# Nanobody side-chain changes against diphthamide biosynthesis protein 3

The target is diphthamide biosynthesis protein 3 from Alveolata, a small protein rich in acidic residues. The nanobody's site spans several strands, neighbouring loops and a short stretch of helix.

Target sequence: MIVESNYKAVETFDVIYEEVNLIDFEFDESIKTFFYPCPCGDIFEVTLEDLFKGENILKCPSCSLTIKILYTPEELHKYT

Starting nanobody sequence: QLQLVESGGGLVQAGGSLRLSCTASGSPLIMGWFRQGPGKEREFVAVILLVSLTTYYVDSVKGRFTISRDNAKNTLYLQMNSLKSEDTAVYYCAAYSPGRKRWAYWGKGTRVTVSS

Predicted starting complex, target first:
Amino acid sequence: MIVESNYKAVETFDVIYEEVNLIDFEFDESIKTFFYPCPCGDIFEVTLEDLFKGENILKCPSCSLTIKILYTPEELHKYT
Amino acid sequence: QLQLVESGGGLVQAGGSLRLSCTASGSPLIMGWFRQGPGKEREFVAVILLVSLTTYYVDSVKGRFTISRDNAKNTLYLQMNSLKSEDTAVYYCAAYSPGRKRWAYWGKGTRVTVSS
Repeated sequence: MIVESNYKAVETFDVIYEEVNLIDFEFDESIKTFFYPCPCGDIFEVTLEDLFKGENILKCPSCSLTIKILYTPEELHKYT
Repeated sequence: QLQLVESGGGLVQAGGSLRLSCTASGSPLIMGWFRQGPGKEREFVAVILLVSLTTYYVDSVKGRFTISRDNAKNTLYLQMNSLKSEDTAVYYCAAYSPGRKRWAYWGKGTRVTVSS
């Protein structure tokens, strides 16, 4: 009796290049936007509004590197 | 209209040092240096976030190059030490535009030649 094993495709997680604390981002108050440099020379951007929506994983538009932003709700509210 | 003007390029022997300067007609929040060697595509060298002073470098220059800013003079610097022949390039000062989501402002470049 041959037992077949079903391999579900393991969902491939984006490779996280770096986890970055929000305090280390540059914040532009006038447009409520955070910036962090990518090794490839491009810039990661995220708005405060998008962070409140839970968009804490950023992908570089040029090189596919991914960073995860570390913050607490209390930290995020300090920028309001 | 942000204008960027580089200076400080020249001929230097391997192992030597040069400091590049870039004057800006405004106050961008994110500035950097790029370079283009003979027959190569333009590549990222260094970036500085001018409020947090966070810096990042391409691996090939880390430990040898230092990006910095003198806010009083509105001038960006690239200190280049322990120069190698592969550092020969035209070096460009650039400023990032959050509104355009790209490096939108570029100087005309300054040439650095490293002789062996």

Numbering runs sequentially along each chain, not by an antibody scheme. All structures and outcomes here are computed, so each shift in binding is a prediction rather than a measurement.

## Pro98 to Tyr

Binder Pro98 rests against target Phe35 in the starting design, the initial lead. Tyrosine is predicted to diminish binding greatly. The mutant has no reliable pose, so whether added bulk or lost backbone rigidity matters is unclear.

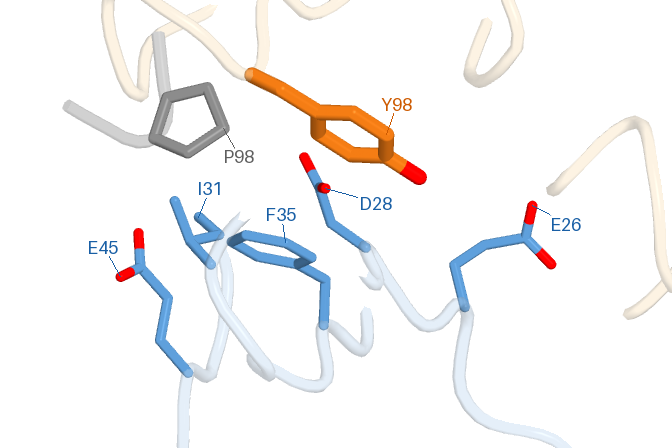
Pro98 to Tyr near target Asp28, Ile31 and Phe35, with the old side chain gray, the new one orange and target residues blue. Dashes in these pictures mark polar contacts in a single prediction; the text goes by what most predictions agree on, which may be fewer bonds.

## Leu49 to His

Binder Leu49 lies against target Glu26 and Pro37. Histidine is predicted to diminish binding sharply. No dependable complex emerges, perhaps because a flat, polar ring fits poorly in leucine's place.

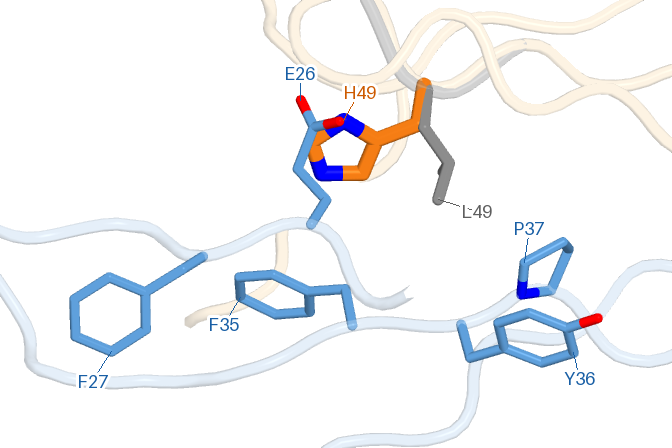
Leu49 to His, laid onto the earlier pose, with target Glu26, Tyr36 and Pro37.

## Trp103 to Pro

Binder Trp103 hydrogen-bonds to the backbone of target Gly41 and contacts Ile43. With proline, predicted binding is greatly diminished. The pose is uncertain, but proline cannot donate that hydrogen bond and may also distort the loop.

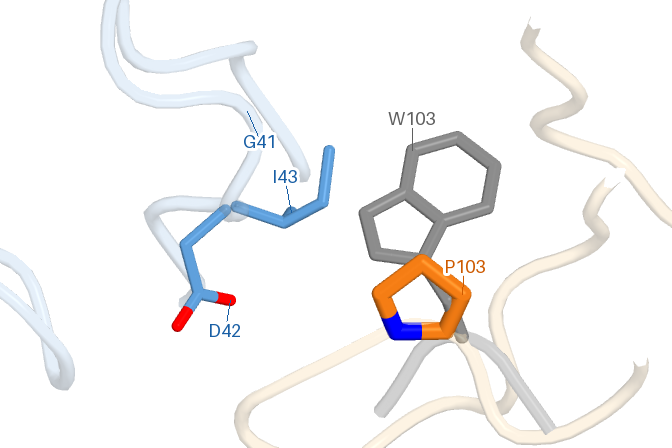
Trp103 to Pro beside target Gly41, Asp42 and Ile43.

## Val51 to Arg

Binder Val51 touches target Glu26 and forms a backbone hydrogen bond with it. Arginine is predicted to boost binding, and this mutant becomes the current lead. Both contacts persist, while binder Ser52 and Thr54 gain hydrogen bonds to the backbone of target Asp24. Positive charge probably suits this acidic surface even without a salt bridge.

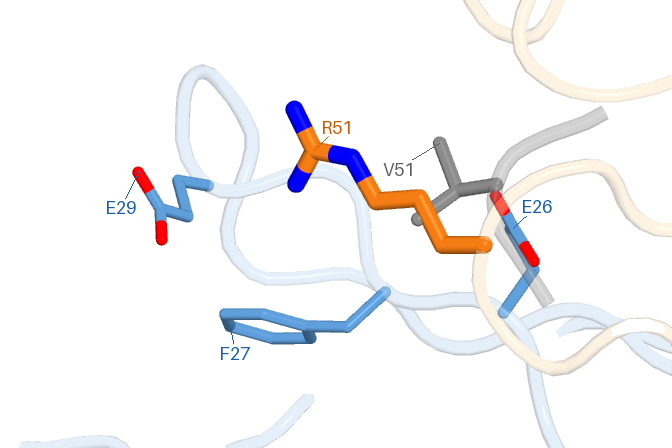
Val51 to Arg with target Glu26, Phe27 and Glu29.

## Thr54 to Val

Binder Thr54 hydrogen-bonds to the backbone of target Asp24 and leans on Tyr36. Valine is predicted to boost binding and is carried forward. It gives up the hydrogen bond but nestles against target Asp24, Tyr36 and Pro37, while binder Tyr56 gains a hydrogen bond to target Glu18. A nonpolar group of similar size seems to suit this patch better.

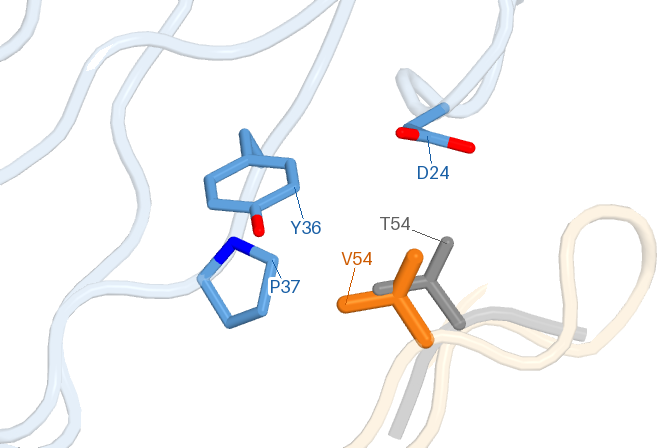
Thr54 to Val beside target Asp24, Tyr36 and Pro37.

## Leu29 to Lys

Binder Leu29 contacts target Glu26 and Asp28. Lysine leaves predicted binding about the same and is not kept. It trades the Asp28 contact for a hydrogen bond to the backbone of target Phe27. Binder Arg51 gains hydrogen bonds while binder Ser52 loses one, so the effects may cancel.

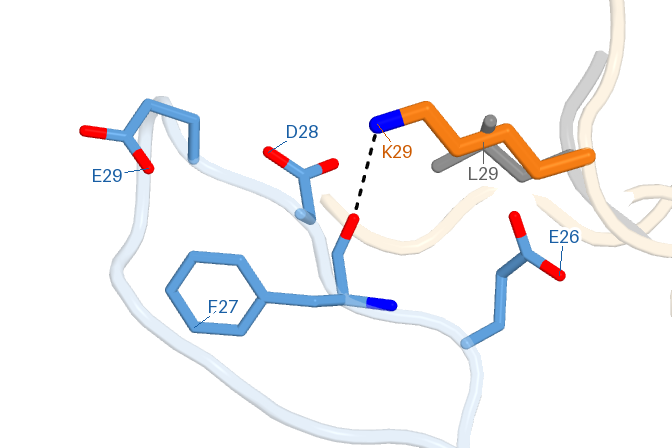
Leu29 to Lys with target Glu26, Phe27 and Asp28.

## Pro98 to Tyr, with Arg51 and Val54

In the current lead, binder Pro98 still meets target Phe35. Tyrosine is predicted to diminish binding greatly here too. It reaches target Asp28 and Phe35, while binder Leu29 loses its contact with Asp28. That exchange hardly explains the drop, suggesting that proline helps shape the loop.

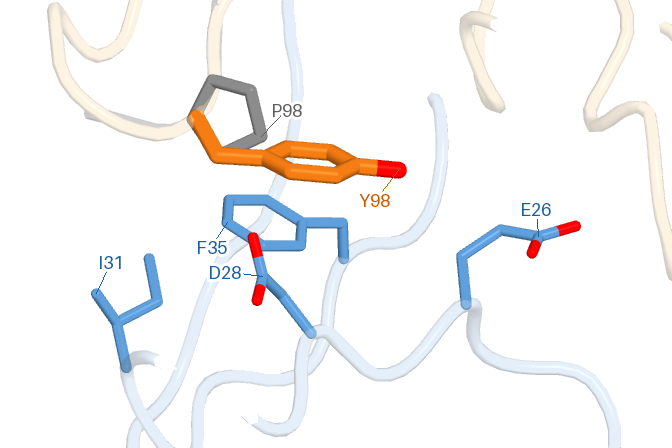
Pro98 to Tyr with target Asp28, Ile31 and Phe35.

## Leu49 to Tyr

Binder Leu49 now sits among target Glu26, Tyr36 and Pro37. Tyrosine is predicted to diminish binding severely. It touches target Glu26 and Phe35 in a shifted pose, and binder Val47 comes away from target Pro37. The ring is probably too large for this space.

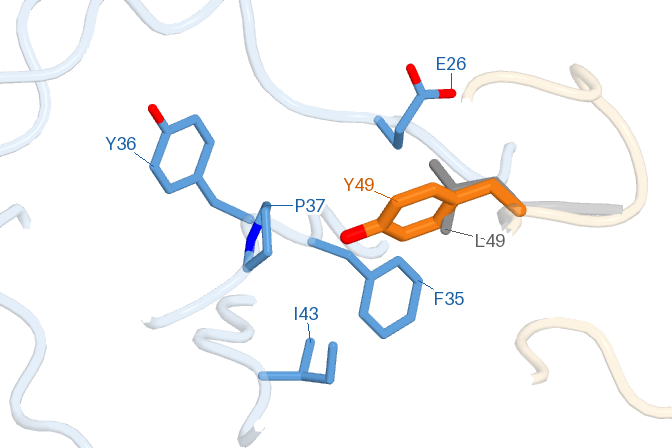
Leu49 to Tyr, with the old binder laid onto the new pose, near target Glu26, Phe35 and Pro37.

## Arg51 to Asp

Binder Arg51 lies against target Glu26 and shares a backbone hydrogen bond with it. Aspartate greatly diminishes predicted binding. Both contacts survive, but its negative charge sits close to that of Glu26, making repulsion the likely cause.

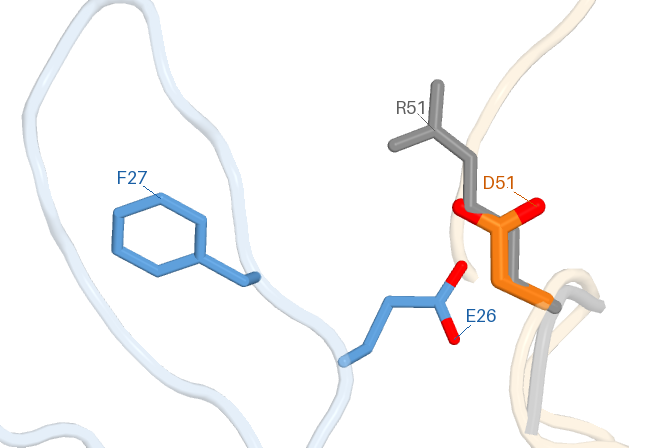
Arg51 to Asp beside target Glu26 and Phe27.

## Lys101 to Thr

Binder Lys101 forms a salt bridge with target Glu45. The change to threonine is predicted to diminish binding. Threonine makes no lasting contact with the target, and a new salt bridge from binder Arg102 to target Asp42 apparently fails to compensate.

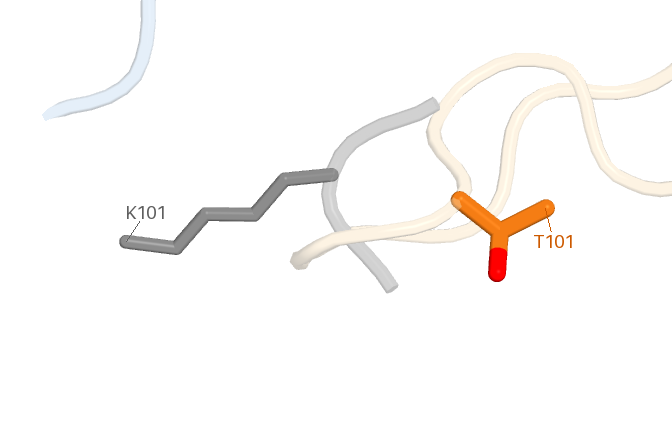
Lys101 to Thr, with the old binder laid onto the new pose and no target residue near enough to draw.

## Tyr96 to Ala

Binder Tyr96 covers target Phe35 and Ile43 and hydrogen-bonds to Glu45. Alanine is predicted to diminish binding. It only grazes Ile43, so the cost probably comes from losing the ring's packing, the hydrogen bond or both.

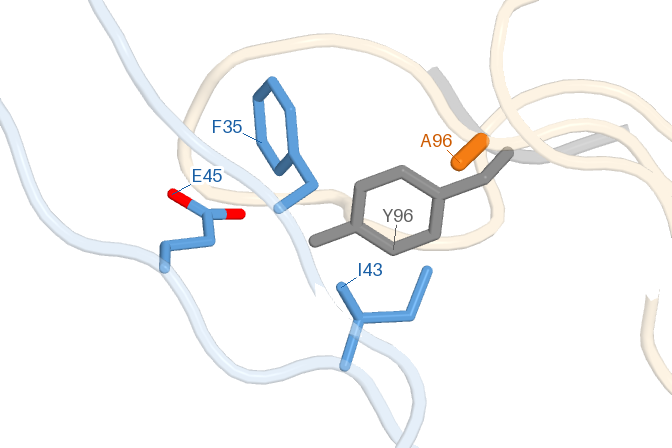
Tyr96 to Ala with target Phe35, Ile43 and Glu45.

## Val54 to Met

Binder Val54 fits against target Asp24, Tyr36 and Pro37. Predicted binding diminishes with methionine. It keeps Tyr36 and Pro37 but loses Asp24, and binder Ser52 loses its hydrogen bond to that residue's backbone. The longer side chain may prevent a close fit.

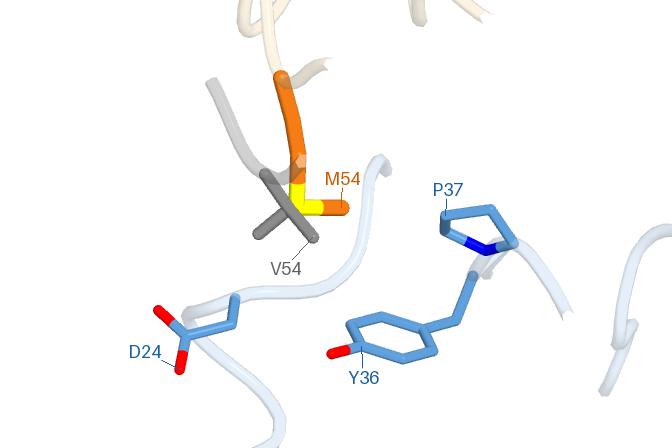
Val54 to Met beside target Asp24, Tyr36 and Pro37.

## Leu29 to His

Binder Leu29 spans target Glu26 and Asp28. Histidine is predicted to diminish binding sharply. It retains only Glu26, yet lysine also loses Asp28 without penalty, so that lost contact does not explain the result.

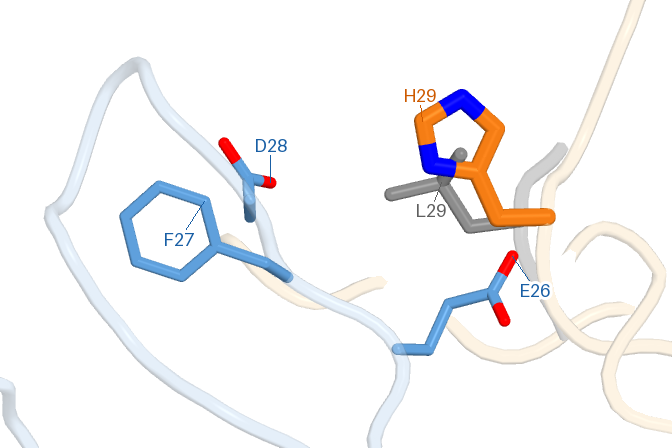
Leu29 to His with target Glu26, Phe27 and Asp28.

## Gly99 to Leu

Binder Gly99 has no consistent contact with the target. Leucine is predicted to boost binding and joins the current lead. It brushes target Ile31, while binder Tyr96 loses its hydrogen bond to target Glu45. Such light contact is an incomplete explanation, and replacing glycine may also steady the loop.

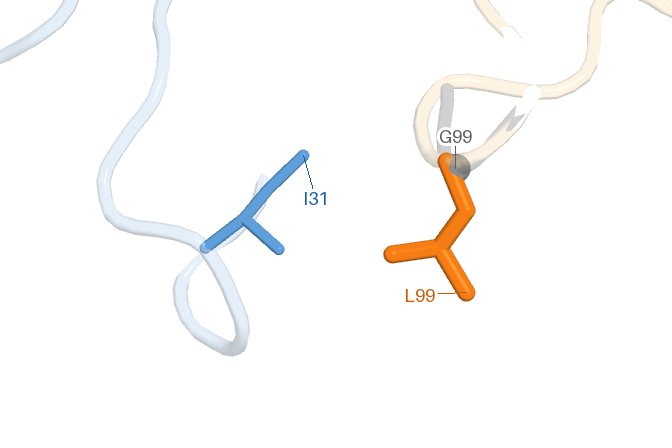
Gly99 to Leu near target Ile31.

## Ser52 to Asp

Binder Ser52 touches target Asp24, hydrogen-bonds to its backbone and makes a backbone hydrogen bond with Glu26. Aspartate is predicted to diminish binding greatly. The mutant cannot be placed reliably, plausibly because the two target acids repel a third.

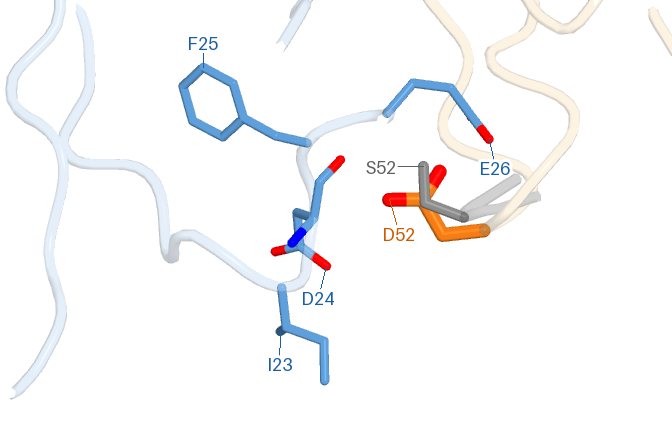
Ser52 to Asp, laid onto the earlier pose, with target Asp24, Phe25 and Glu26.

## Leu49 to Arg

Binder Leu49 remains against target Glu26, Tyr36 and Pro37. Arginine severely diminishes predicted binding, leaving no trustworthy pose. As with histidine and tyrosine, the likely problem is losing a compact hydrophobic fit, which positive charge does not replace.

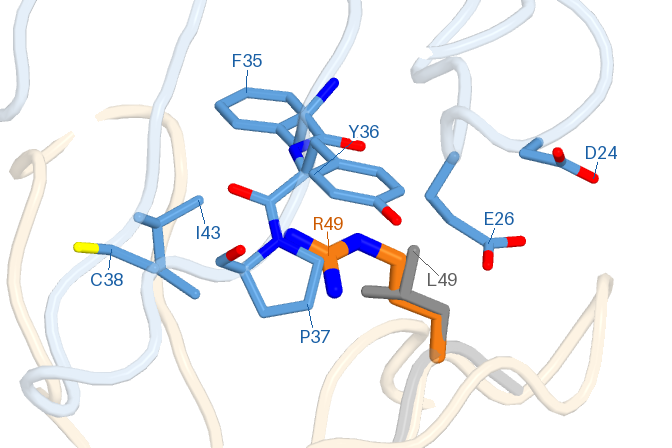
Leu49 to Arg, laid onto the earlier pose, with target Glu26, Tyr36 and Pro37.

## Leu29 to Lys, with Leu99

Binder Leu29 still touches target Glu26 and Asp28. With lysine, predicted binding is essentially unchanged, so leucine stays. Lysine contacts only Glu26. New hydrogen bonds from binder Arg51 may offset the loss of the backbone bond between binder Leu50 and target Glu26.

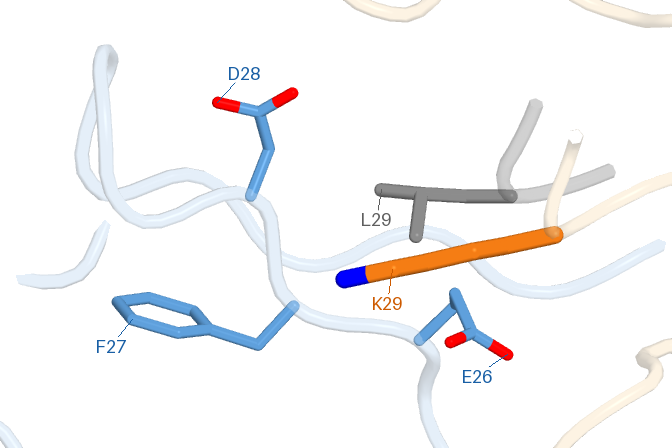
Leu29 to Lys beside target Glu26, Phe27 and Asp28.

## Leu50 to Lys

Binder Leu50 engages target Glu26 through a backbone hydrogen bond. Lysine is predicted to boost binding and is kept. That bond remains, and binder Arg51 stops resting on Glu26 and gains hydrogen bonds to the backbones of target Ile23 and Phe25. Lysine forms no salt bridge, so the benefit may come from this rearrangement or from longer-range attraction.

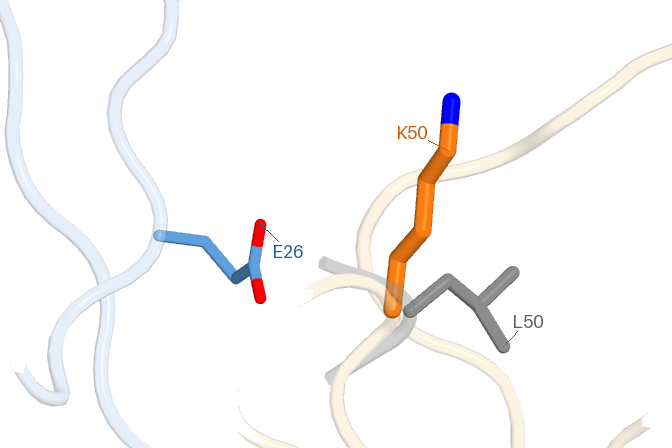
Leu50 to Lys beside target Glu26.

## Leu50 to Lys, Val51 to Arg, Thr54 to Val and Gly99 to Leu together

The best design in the series carries these four changes. Together they are predicted to boost binding greatly over the start, and the interface is modelled with confidence.

Final nanobody sequence: QLQLVESGGGLVQAGGSLRLSCTASGSPLIMGWFRQGPGKEREFVAVILKRSLVTYYVDSVKGRFTISRDNAKNTLYLQMNSLKSEDTAVYYCAAYSPLRKRWAYWGKGTRVTVSS

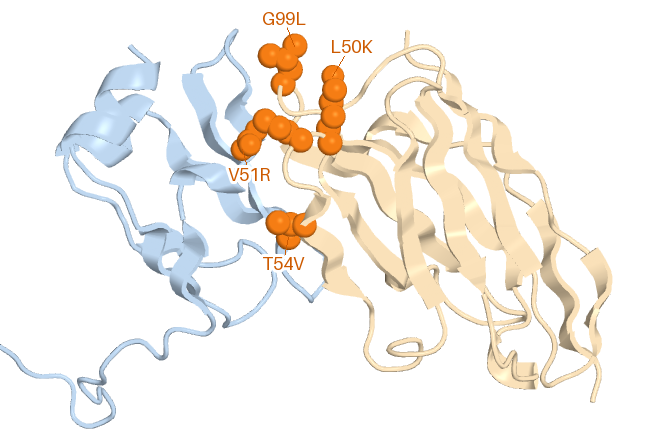
The whole final complex, with the target pale blue, the binder pale orange and side chains that differ from the start as orange spheres.

## What this target wants from a binder

The predictions favor backbone hydrogen bonds from binder positions 50 to 52 to target Glu26, with positive side chains at 50 and 51 and serine at 52. Aspartate at either 51 or 52 is strongly disfavored. Binder Lys101, paired with target Glu45, is another charge worth keeping.

Around target Tyr36 and Pro37, they favor compact hydrophobic groups. Binder position 49 prefers leucine to histidine, tyrosine or arginine, and position 54 prefers valine to threonine or methionine.

Across target Ile31, Phe35, Gly41 and Ile43, the favored binder residues are Tyr96, Pro98, Leu99 and Trp103. Alanine at 96, tyrosine at 98 and proline at 103 are best avoided. Binder position 29 accepts leucine or lysine but not histidine, which shows that positive charge improves predicted binding only at certain positions, even on this acidic target.